# Designing an antibody Fv against a Chitinimonas DUF4224 protein

The target, a DUF4224 domain-containing protein from Chitinimonas (possibly one domain of it): MNEPLFLTAEEVVVLTGIATGRGGRTREELQCDWLRLNALAHKVNARGAPIVYRSQFLSSPPRVKEEKPQWVPGVLRSGA

The starting antibody Fv, numbered sequentially along each chain: VH: QVQLVQSGAEVKKPGASVKVSCKASGYTFTDLYIHWVRQAPGQRLEWMGWINPNNGDTKYSQKFQGRVTITRDTSASTAYMELSSLRSEDTAVYYCAGSLNESSLPNLLVYWGQGTLVTVSS VL: DIQMTQSPSTLSASVGDRVTITCRASQSIDYYLAWYQQKPGKAPKLLIYDADILMSGVPSRFSGSGSGTEFTLTISSLQPDDFATYYCQQHYRSPITFGQGTKVEIK

This is the structural model for those sequences.
């Protein structure tokens, strides 16, 4: 609805755990490497900042009730 | 999600050669550097070399220079490692591992194959 | 070549313990150190790179520190899933080299 298409800069810090630059690499460079290494969808804007699509996180975590389906006949039924 | 799937276990006699394959899927093959790393029973991981699939350039560990050949077939998204003049000390699990050429960290081994056991015995 | 030395070689610990593993490089590798976890019959899994950056999905009880030649991996409260062998690896330059490993066993 009103959810921004992209994560905010603060949300990217939470996602990556990277809040500052180091060793001549900017925070944004470190964040971009992290996103590539973890195969997370993003673009890089003209200033080198990661633009992270919010939609890739819309799936819920595994449900608390990760249980088997309702009663299902045993393996023998799938063999029929 | 990136998968590296290796060929099956091999049993070889001393003096023979072995060729292990590593097929990549779920990622553009030419965006990975493919490394080969072995692990003898109870021993540390030992880097053997790498290939840049884009241009075929290789680099080999000095220990294996002259016995190892790493190649690729880009149309099959597959890298190969061939080790010649096998001896019992070459008995190990051989892994392929991928690093990203689009990251600033080309020596970081992010994706790993399942390993291929090569047994060298009389 | 850059030699990597881990200590200890084996560590016995109980669930809930704080575990620390040390890795030393024979020359400076700046921050370019990775930690891998390996369980029997499985390929190594990358946990930490650049000394202290966690890969996605790695529990926050894992942390790394160090720079230059001396590095540590810490598990703040050991869990059953953490019994494994841990390897450090310098990713500073070729040839890539690994430590000899630290096996974390149940006490």
């Amino acid at each position: 609805m009103n959810e921004p298409l992209f994560l905010t800069a603060e949300e990217v810090v939470v996602l990556t755990g990277i809040a500052t630059g180091r060793g001549g690499r900017t925070r944004e460079e470190l964040q971009c490497d992290w996103l590539r290494l973890n195969a997370l969808a993003h673009k890089v804007n003209a200033r080198g900042a990661p633009i992270v699509y919010r939609s890739q996180f819309l799936s819920s975590p595994p449900r608390v009730k990760e249980e088997k389906p309702q009663w299902v006949p045993g393996v023998l039924r799938s063999g029929a | 999600q990136v998968q590296l799937v290796q060929s099956g276990a091999e049993v070889k006699k001393p003096g023979a050669s072995v060729k292990v394959s590593c097929k990549a899927s779920g990622y553009t093959f030419t965006d990975l550097y493919i490394h080969w790393v072995r692990q003898a029973p109870g021993q540390r991981l030992e880097w053997m070399g790498w290939i840049n699939p884009n241009n075929g350039d290789t680099k080999y560990s000095q220990k294996f220079q002259g016995r190892v050949t790493i190649t690729r077939d880009t149309s099959a998204s597959t890298a190969y490692m061939e080790l010649s003049s096998l001896r019992s000390e070459d008995t190990a699990v051989y892994y392929c591992a991928g690093s990203l050429n689009e990251s600033s960290l080309p020596n970081l081994l992010v994706y790993w194959g399942q390993g291929t056991l090569v047994t060298v015995s009389s | 070549d850059i030699q990597m030395t881990q200590s200890p070689s084996t560590l016995s610990a109980s669930v809930g313990d704080r575990v620390t593993i040390t890795c030393r490089a024979s020359q400076s590798i700046d921050y370019y150190l990775a930690w891998y976890q390996q369980k029997p019959g499985k390929a190594p899994k990358l946990l930490i790179y650049d000394a202290d950056i966690l890969m996605s999905g790695v529990p926050s009880r894992f942390s790394g520190s160090g720079s230059g030649t001396e590095f540590t991996l810490t598990i703040s409260s050991l869990q059953p899933d953490d019994f494994a062998t841990y390897y450090c690896q310098q990713h500073y330059r070729s040839p890539i080299t690994f430590g000899q490993g630290t096996k974390v066993e149940i006490k």

The target site comprised helical Asp33, Trp34, Arg36, Leu37 and Asn38, with loop residues Ile18, Arg22, Gly23, Arg25 and Ala39. The binder approached it with CDR-H3, CDR-L1, CDR-L2 and one framework residue. All structures here, and all gains, losses and neutral effects, were computed rather than measured.

Each round mutated the parent sequence, meaning the best design so far. Binder residues are labeled heavy-chain or light-chain; all others are the target's.

## Round 1

The outcome of heavy-chain Ser104Asn/Tyr111Ile with light-chain Tyr49Leu was a large predicted loss of binding. In the parent, heavy-chain Ser104 hydrogen-bonded to Asp33, heavy-chain Tyr111 grazed Arg36 and Leu37, and light-chain Tyr49 packed against Trp34 and Leu37. The variant could not be placed reliably on the target, and no single mutation could be blamed.

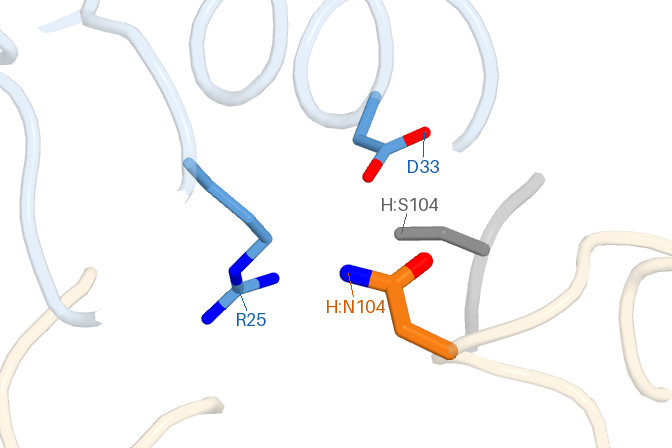
Heavy-chain Ser104Asn overlaid on the parent pose, with the old side chain gray, the new one orange, and target Arg25 and Asp33 blue. Throughout, dashed lines are the polar contacts of just the one model drawn; the text follows the consensus of the predictions, so the two can differ.

## Round 2

With light-chain Met55Gln, the binder was predicted to bind much less readily. This CDR-L2 methionine had rested against Leu37 and Asn38, whereas the variant had no dependable pose. Glutamine is similar in length but ends in a polar amide, probably a poor neighbor for leucine.

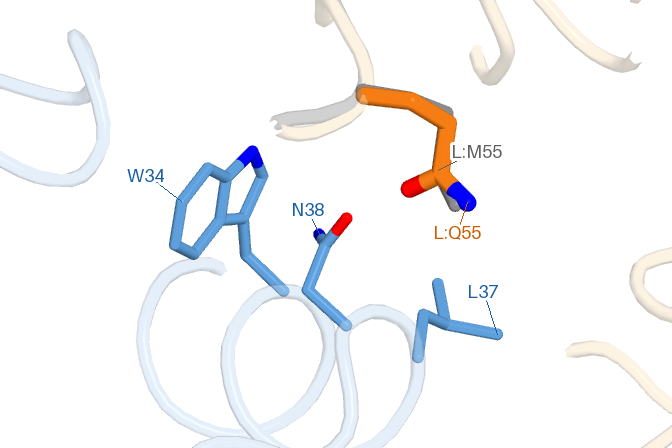
Light-chain Met55Gln overlaid on the parent pose, beside target Trp34, Leu37 and Asn38.

## Round 3

Modeling suggested that, upon light-chain Tyr49Gly, the binder lost much of its affinity. Glycine left nothing to replace this framework ring against Trp34 and Leu37. The binder shifted, and although heavy-chain Leu105 reached Leu37, light-chain Met55 lost its packing. The ring therefore seemed to support neighboring contacts too.

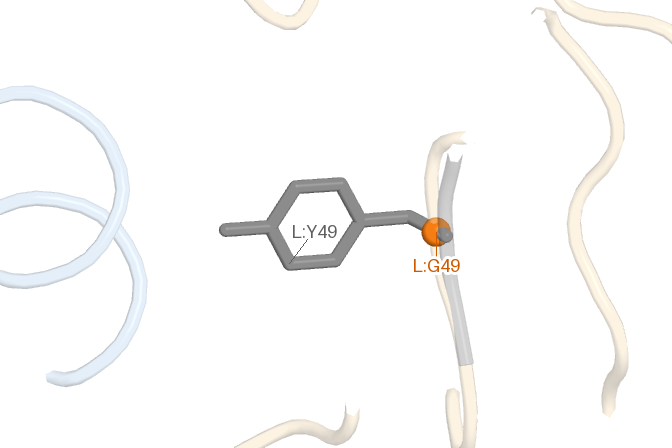
Light-chain Tyr49Gly, with the parent overlaid on the new pose and no target residue near enough to show.

## Round 4

The outcome of heavy-chain Leu100Gln with light-chain Ile53Met/Met55Arg was a large predicted loss of binding. Heavy-chain Gln100 kept the packing on Arg36 and hydrogen-bonded to its backbone, but gave up Leu37. Light-chain Met53 still covered Ile18, while light-chain Arg55 only brushed Leu37 and Asn38.

Contacts appeared at Arg25 and Asp33, but light-chain Leu54 and Ser56 let go of Trp34. Weaker hydrophobic cover of the helix was a plausible shared cause.

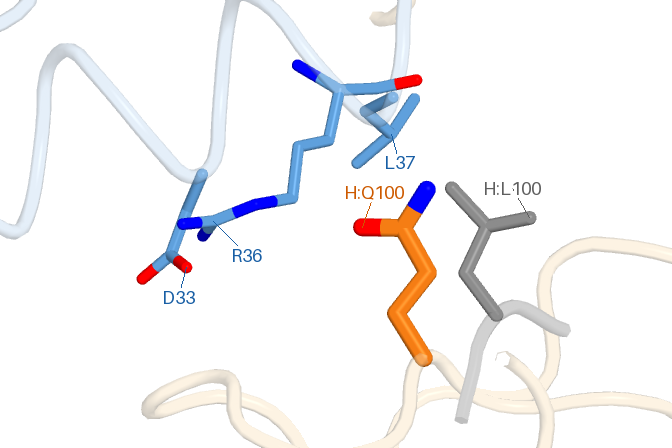
Heavy-chain Leu100Gln with target Asp33, Arg36 and Leu37.

## Round 5

With heavy-chain Val110Ile, the binder was predicted to bind about as before. The extra carbon turned a glancing CDR-H3 contact with Leu37 into proper packing, and the pose moved. This apparently added too little, and the parent sequence stayed.

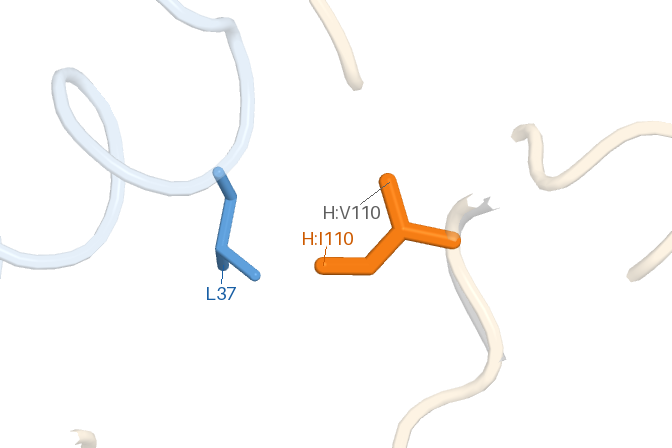
Heavy-chain Val110Ile by target Leu37, with the parent overlaid on the new pose.

## Round 6

Modeling suggested that, upon light-chain Tyr31Lys, the binder lost affinity. Both side chains packed against Arg22 from CDR-L1, though the pose changed. An aromatic ring can pair favorably with arginine, whereas lysine brings a like charge, which may explain the loss.

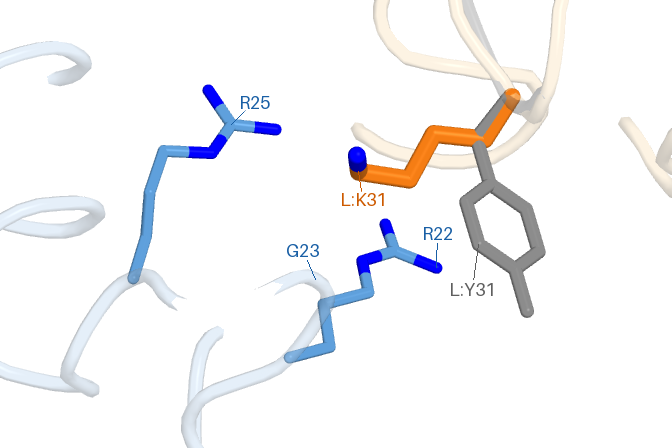
Light-chain Tyr31Lys near target Arg22, Gly23 and Arg25, with the parent overlaid on the new pose.

## Round 7

The outcome of light-chain Met55Phe was a large predicted loss of binding. Phenylalanine still packed against Leu37 and Asn38, but the binder moved and light-chain Leu54 lost its backbone hydrogen bond to Trp34. New CDR-H3 contacts with Arg25, Asp33 and Arg36 did not compensate. Taken with glutamine, this suggested that the position needed methionine's slim, flexible shape as well as its nonpolar character.

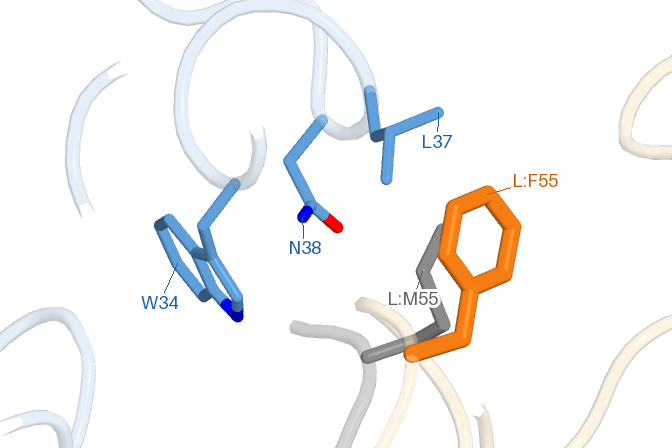
Light-chain Met55Phe with target Trp34, Leu37 and Asn38.

## Round 8

With heavy-chain Glu102Ser/Leu105Thr and light-chain Met55Gln, the binder was predicted to bind far less readily. In a shifted pose, heavy-chain position 102 still only grazed Arg36, and heavy-chain position 105 kept a faint touch on Leu37 but none on Arg25 or Asp33. Light-chain Gln55 traded methionine's packing for a hydrogen bond to Asn38. That mutation had been costly alone, making it the likeliest cause.

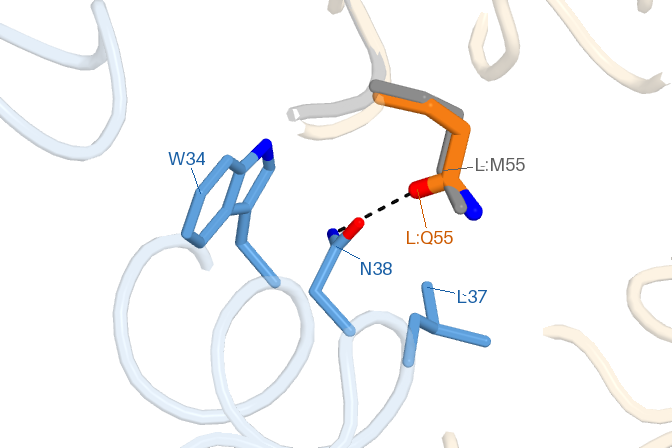
Light-chain Met55Gln beside target Trp34, Leu37 and Asn38, with the parent overlaid on the new pose.

## Round 9

Modeling suggested that, upon light-chain Asp52Ser, the binder retained its affinity. A CDR-L2 salt bridge to Arg22 became a hydrogen bond as the pose adjusted, so a neutral polar partner seemed sufficient. The parent sequence was kept.

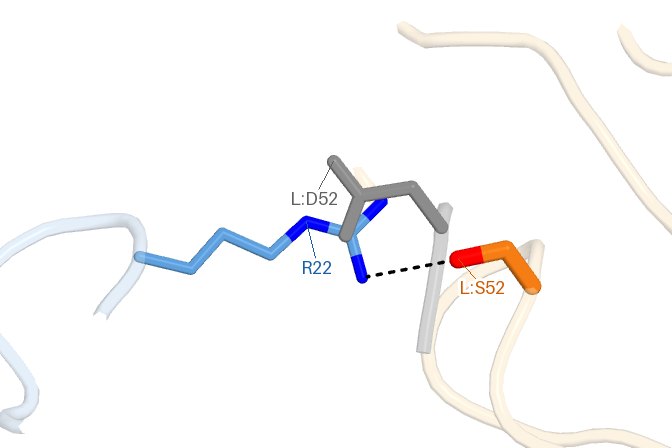
Light-chain Asp52Ser with target Arg22.

## Round 10

The outcome of heavy-chain Ser104Asn with light-chain Tyr49Phe/Asp52Tyr was a predicted loss of binding. The pose shifted, and heavy-chain Asn104 lay against Arg25 instead of bonding to Asp33. Light-chain Phe49 preserved the packing on Trp34 and Leu37, while light-chain Tyr52 replaced the Arg22 salt bridge with packing. Losing two polar interactions may have mattered, but the effects could not be separated.

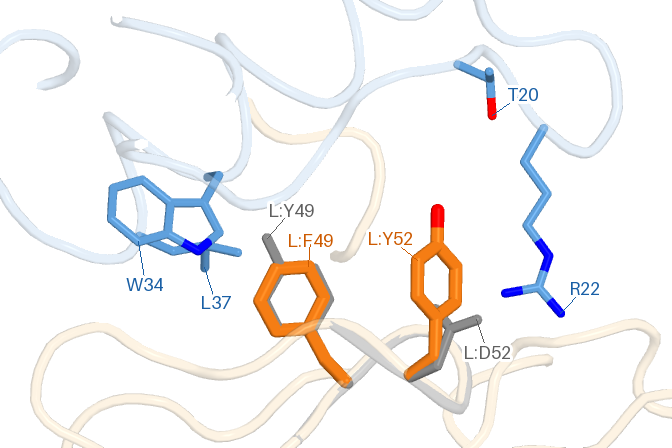
Light-chain Tyr49Phe/Asp52Tyr near target Arg22, Trp34 and Leu37, with the parent overlaid on the new pose.

## Round 11

With heavy-chain Glu102Asp/Ser104Thr and light-chain Met55Gln, the binder was predicted to bind much less readily. Heavy-chain Asp102 gained a backbone hydrogen bond with Arg36, heavy-chain Thr104 packed and hydrogen-bonded with both Arg25 and Asp33, and heavy-chain Leu105 reached Asp33. Light-chain Gln55 again bonded to Asn38 without covering Leu37. Richer polar contacts apparently could not replace the methionine.

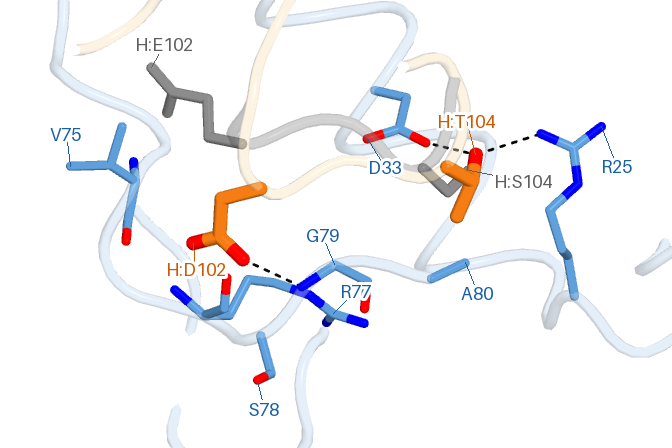
Heavy-chain Glu102Asp/Ser104Thr with target residues including Arg25 and Asp33, the parent overlaid on the new pose.

## Round 12

Modeling suggested that, upon heavy-chain Asn101Glu/Val110Ile with light-chain Tyr32Arg, the binder gained affinity. Heavy-chain Ile110 again packed against Leu37, while heavy-chain position 101 had no lasting target contact before or after. Light-chain Arg32 lost the tyrosine's faint touch on Arg25, and light-chain Asp50 lost its salt bridge to that residue as the pose moved.

The isoleucine alone had been neutral, so the gain probably involved at least one of the other mutations, though the contacts did not show how. All three entered the parent sequence.

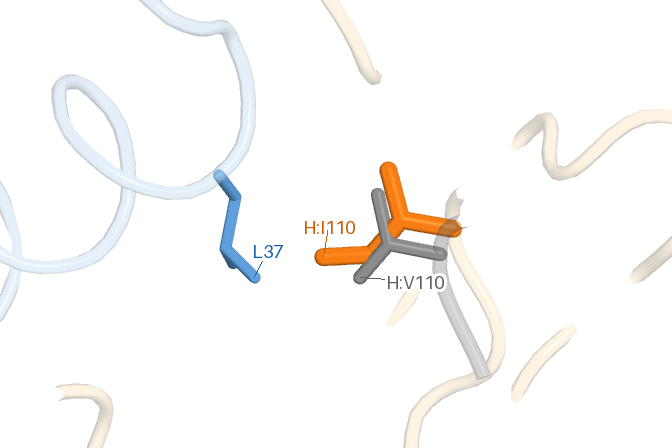
Heavy-chain Val110Ile with target Leu37.

## Round 13

The outcome of heavy-chain Pro106Asn was a predicted gain in binding. Neither residue contacted the target steadily, but the pose changed. Heavy-chain Glu102 formed a salt bridge with Arg36 and heavy-chain Leu105 packed against Asp33, while heavy-chain Ser104 lost hydrogen bonds to Arg25 and Asp33. Proline restricts the backbone, so its removal may have let CDR-H3 settle differently. The mutation was carried forward.

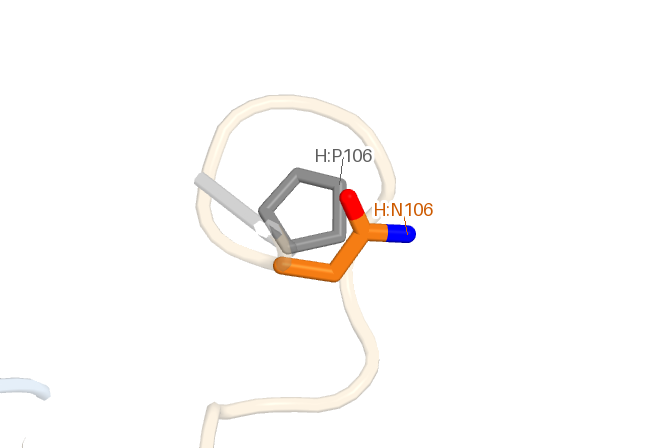
Heavy-chain Pro106Asn, with the parent overlaid on the new pose and no target residue within drawing range.

## Round 14

With heavy-chain Ser104Thr, the binder was predicted to bind essentially as before. Serine now only skimmed Arg25, and threonine did the same, so its added methyl group seemed to find little use. Serine stayed.

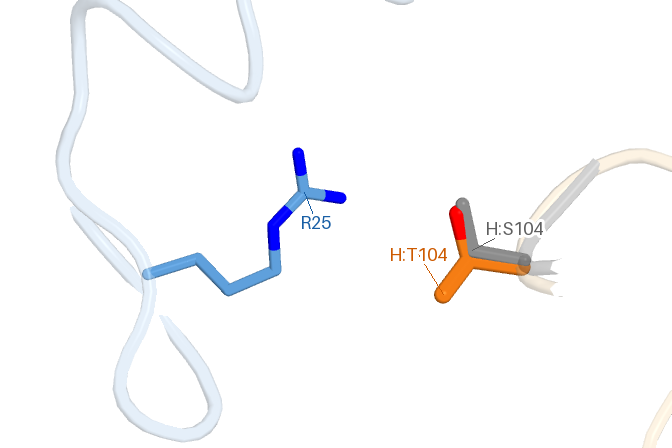
Heavy-chain Ser104Thr with target Arg25.

## Round 15

Modeling suggested that, upon light-chain Leu54Trp, the binder lost affinity. The backbone hydrogen bond from this CDR-L2 position to Trp34 survived, so the contacts did not explain the loss. The bulky indole may have forced the accompanying shift in pose.

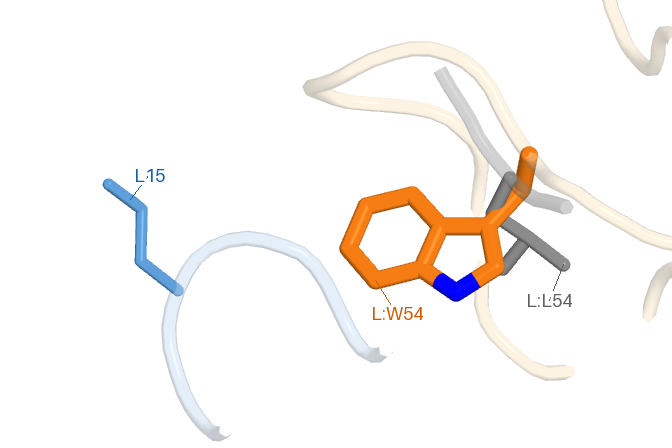
Light-chain Leu54Trp with target Leu15.

## The final design and what the target wants

The best design came from round 13 and carried heavy-chain Asn101Glu/Pro106Asn/Val110Ile with light-chain Tyr32Arg. It was predicted to bind far better than the start, with a confidently modeled interface.

Final sequence: VH: QVQLVQSGAEVKKPGASVKVSCKASGYTFTDLYIHWVRQAPGQRLEWMGWINPNNGDTKYSQKFQGRVTITRDTSASTAYMELSSLRSEDTAVYYCAGSLEESSLNNLLIYWGQGTLVTVSS VL: DIQMTQSPSTLSASVGDRVTITCRASQSIDYRLAWYQQKPGKAPKLLIYDADILMSGVPSRFSGSGSGTEFTLTISSLQPDDFATYYCQQHYRSPITFGQGTKVEIK

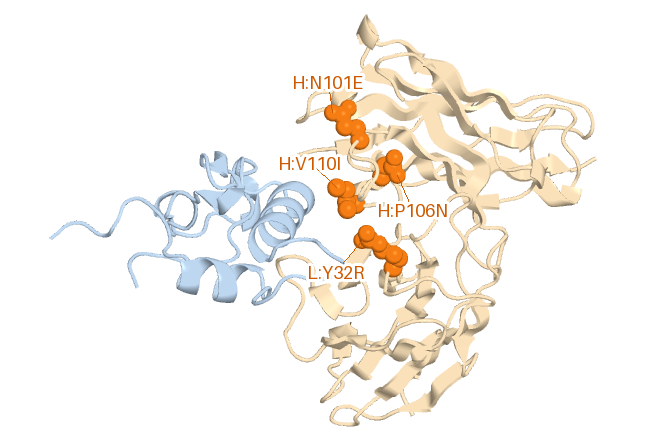
The final complex, with the target pale blue, the binder pale orange and the mutated side chains as orange spheres.

The predictions favored nonpolar cover of Leu37, supplied by heavy-chain Leu100, Leu105, Leu108 and Ile110 and light-chain Tyr49 and Met55. The clearest needs were a ring at light-chain 49, also covering Trp34, and a slim, flexible hydrophobe at light-chain 55. Light-chain Leu54 and Ser56 added backbone hydrogen bonds with Trp34 and Asn38, and light-chain Ile53 covered Ile18.

Around this core, Arg22 suited an aromatic at light-chain 31 and an acid or small polar residue at light-chain 52. Arg36 paired with the acidic heavy-chain Glu102, in a loop that did better with asparagine than proline at heavy-chain 106. The salt bridge to Arg25 appeared dispensable.

The predictions disfavored glycine at light-chain 49, polar or aromatic replacements at light-chain 55, lysine at light-chain 31 and tryptophan at light-chain 54. Above all, they favored keeping the hydrophobic packing on the helix over trading it for extra hydrogen bonds.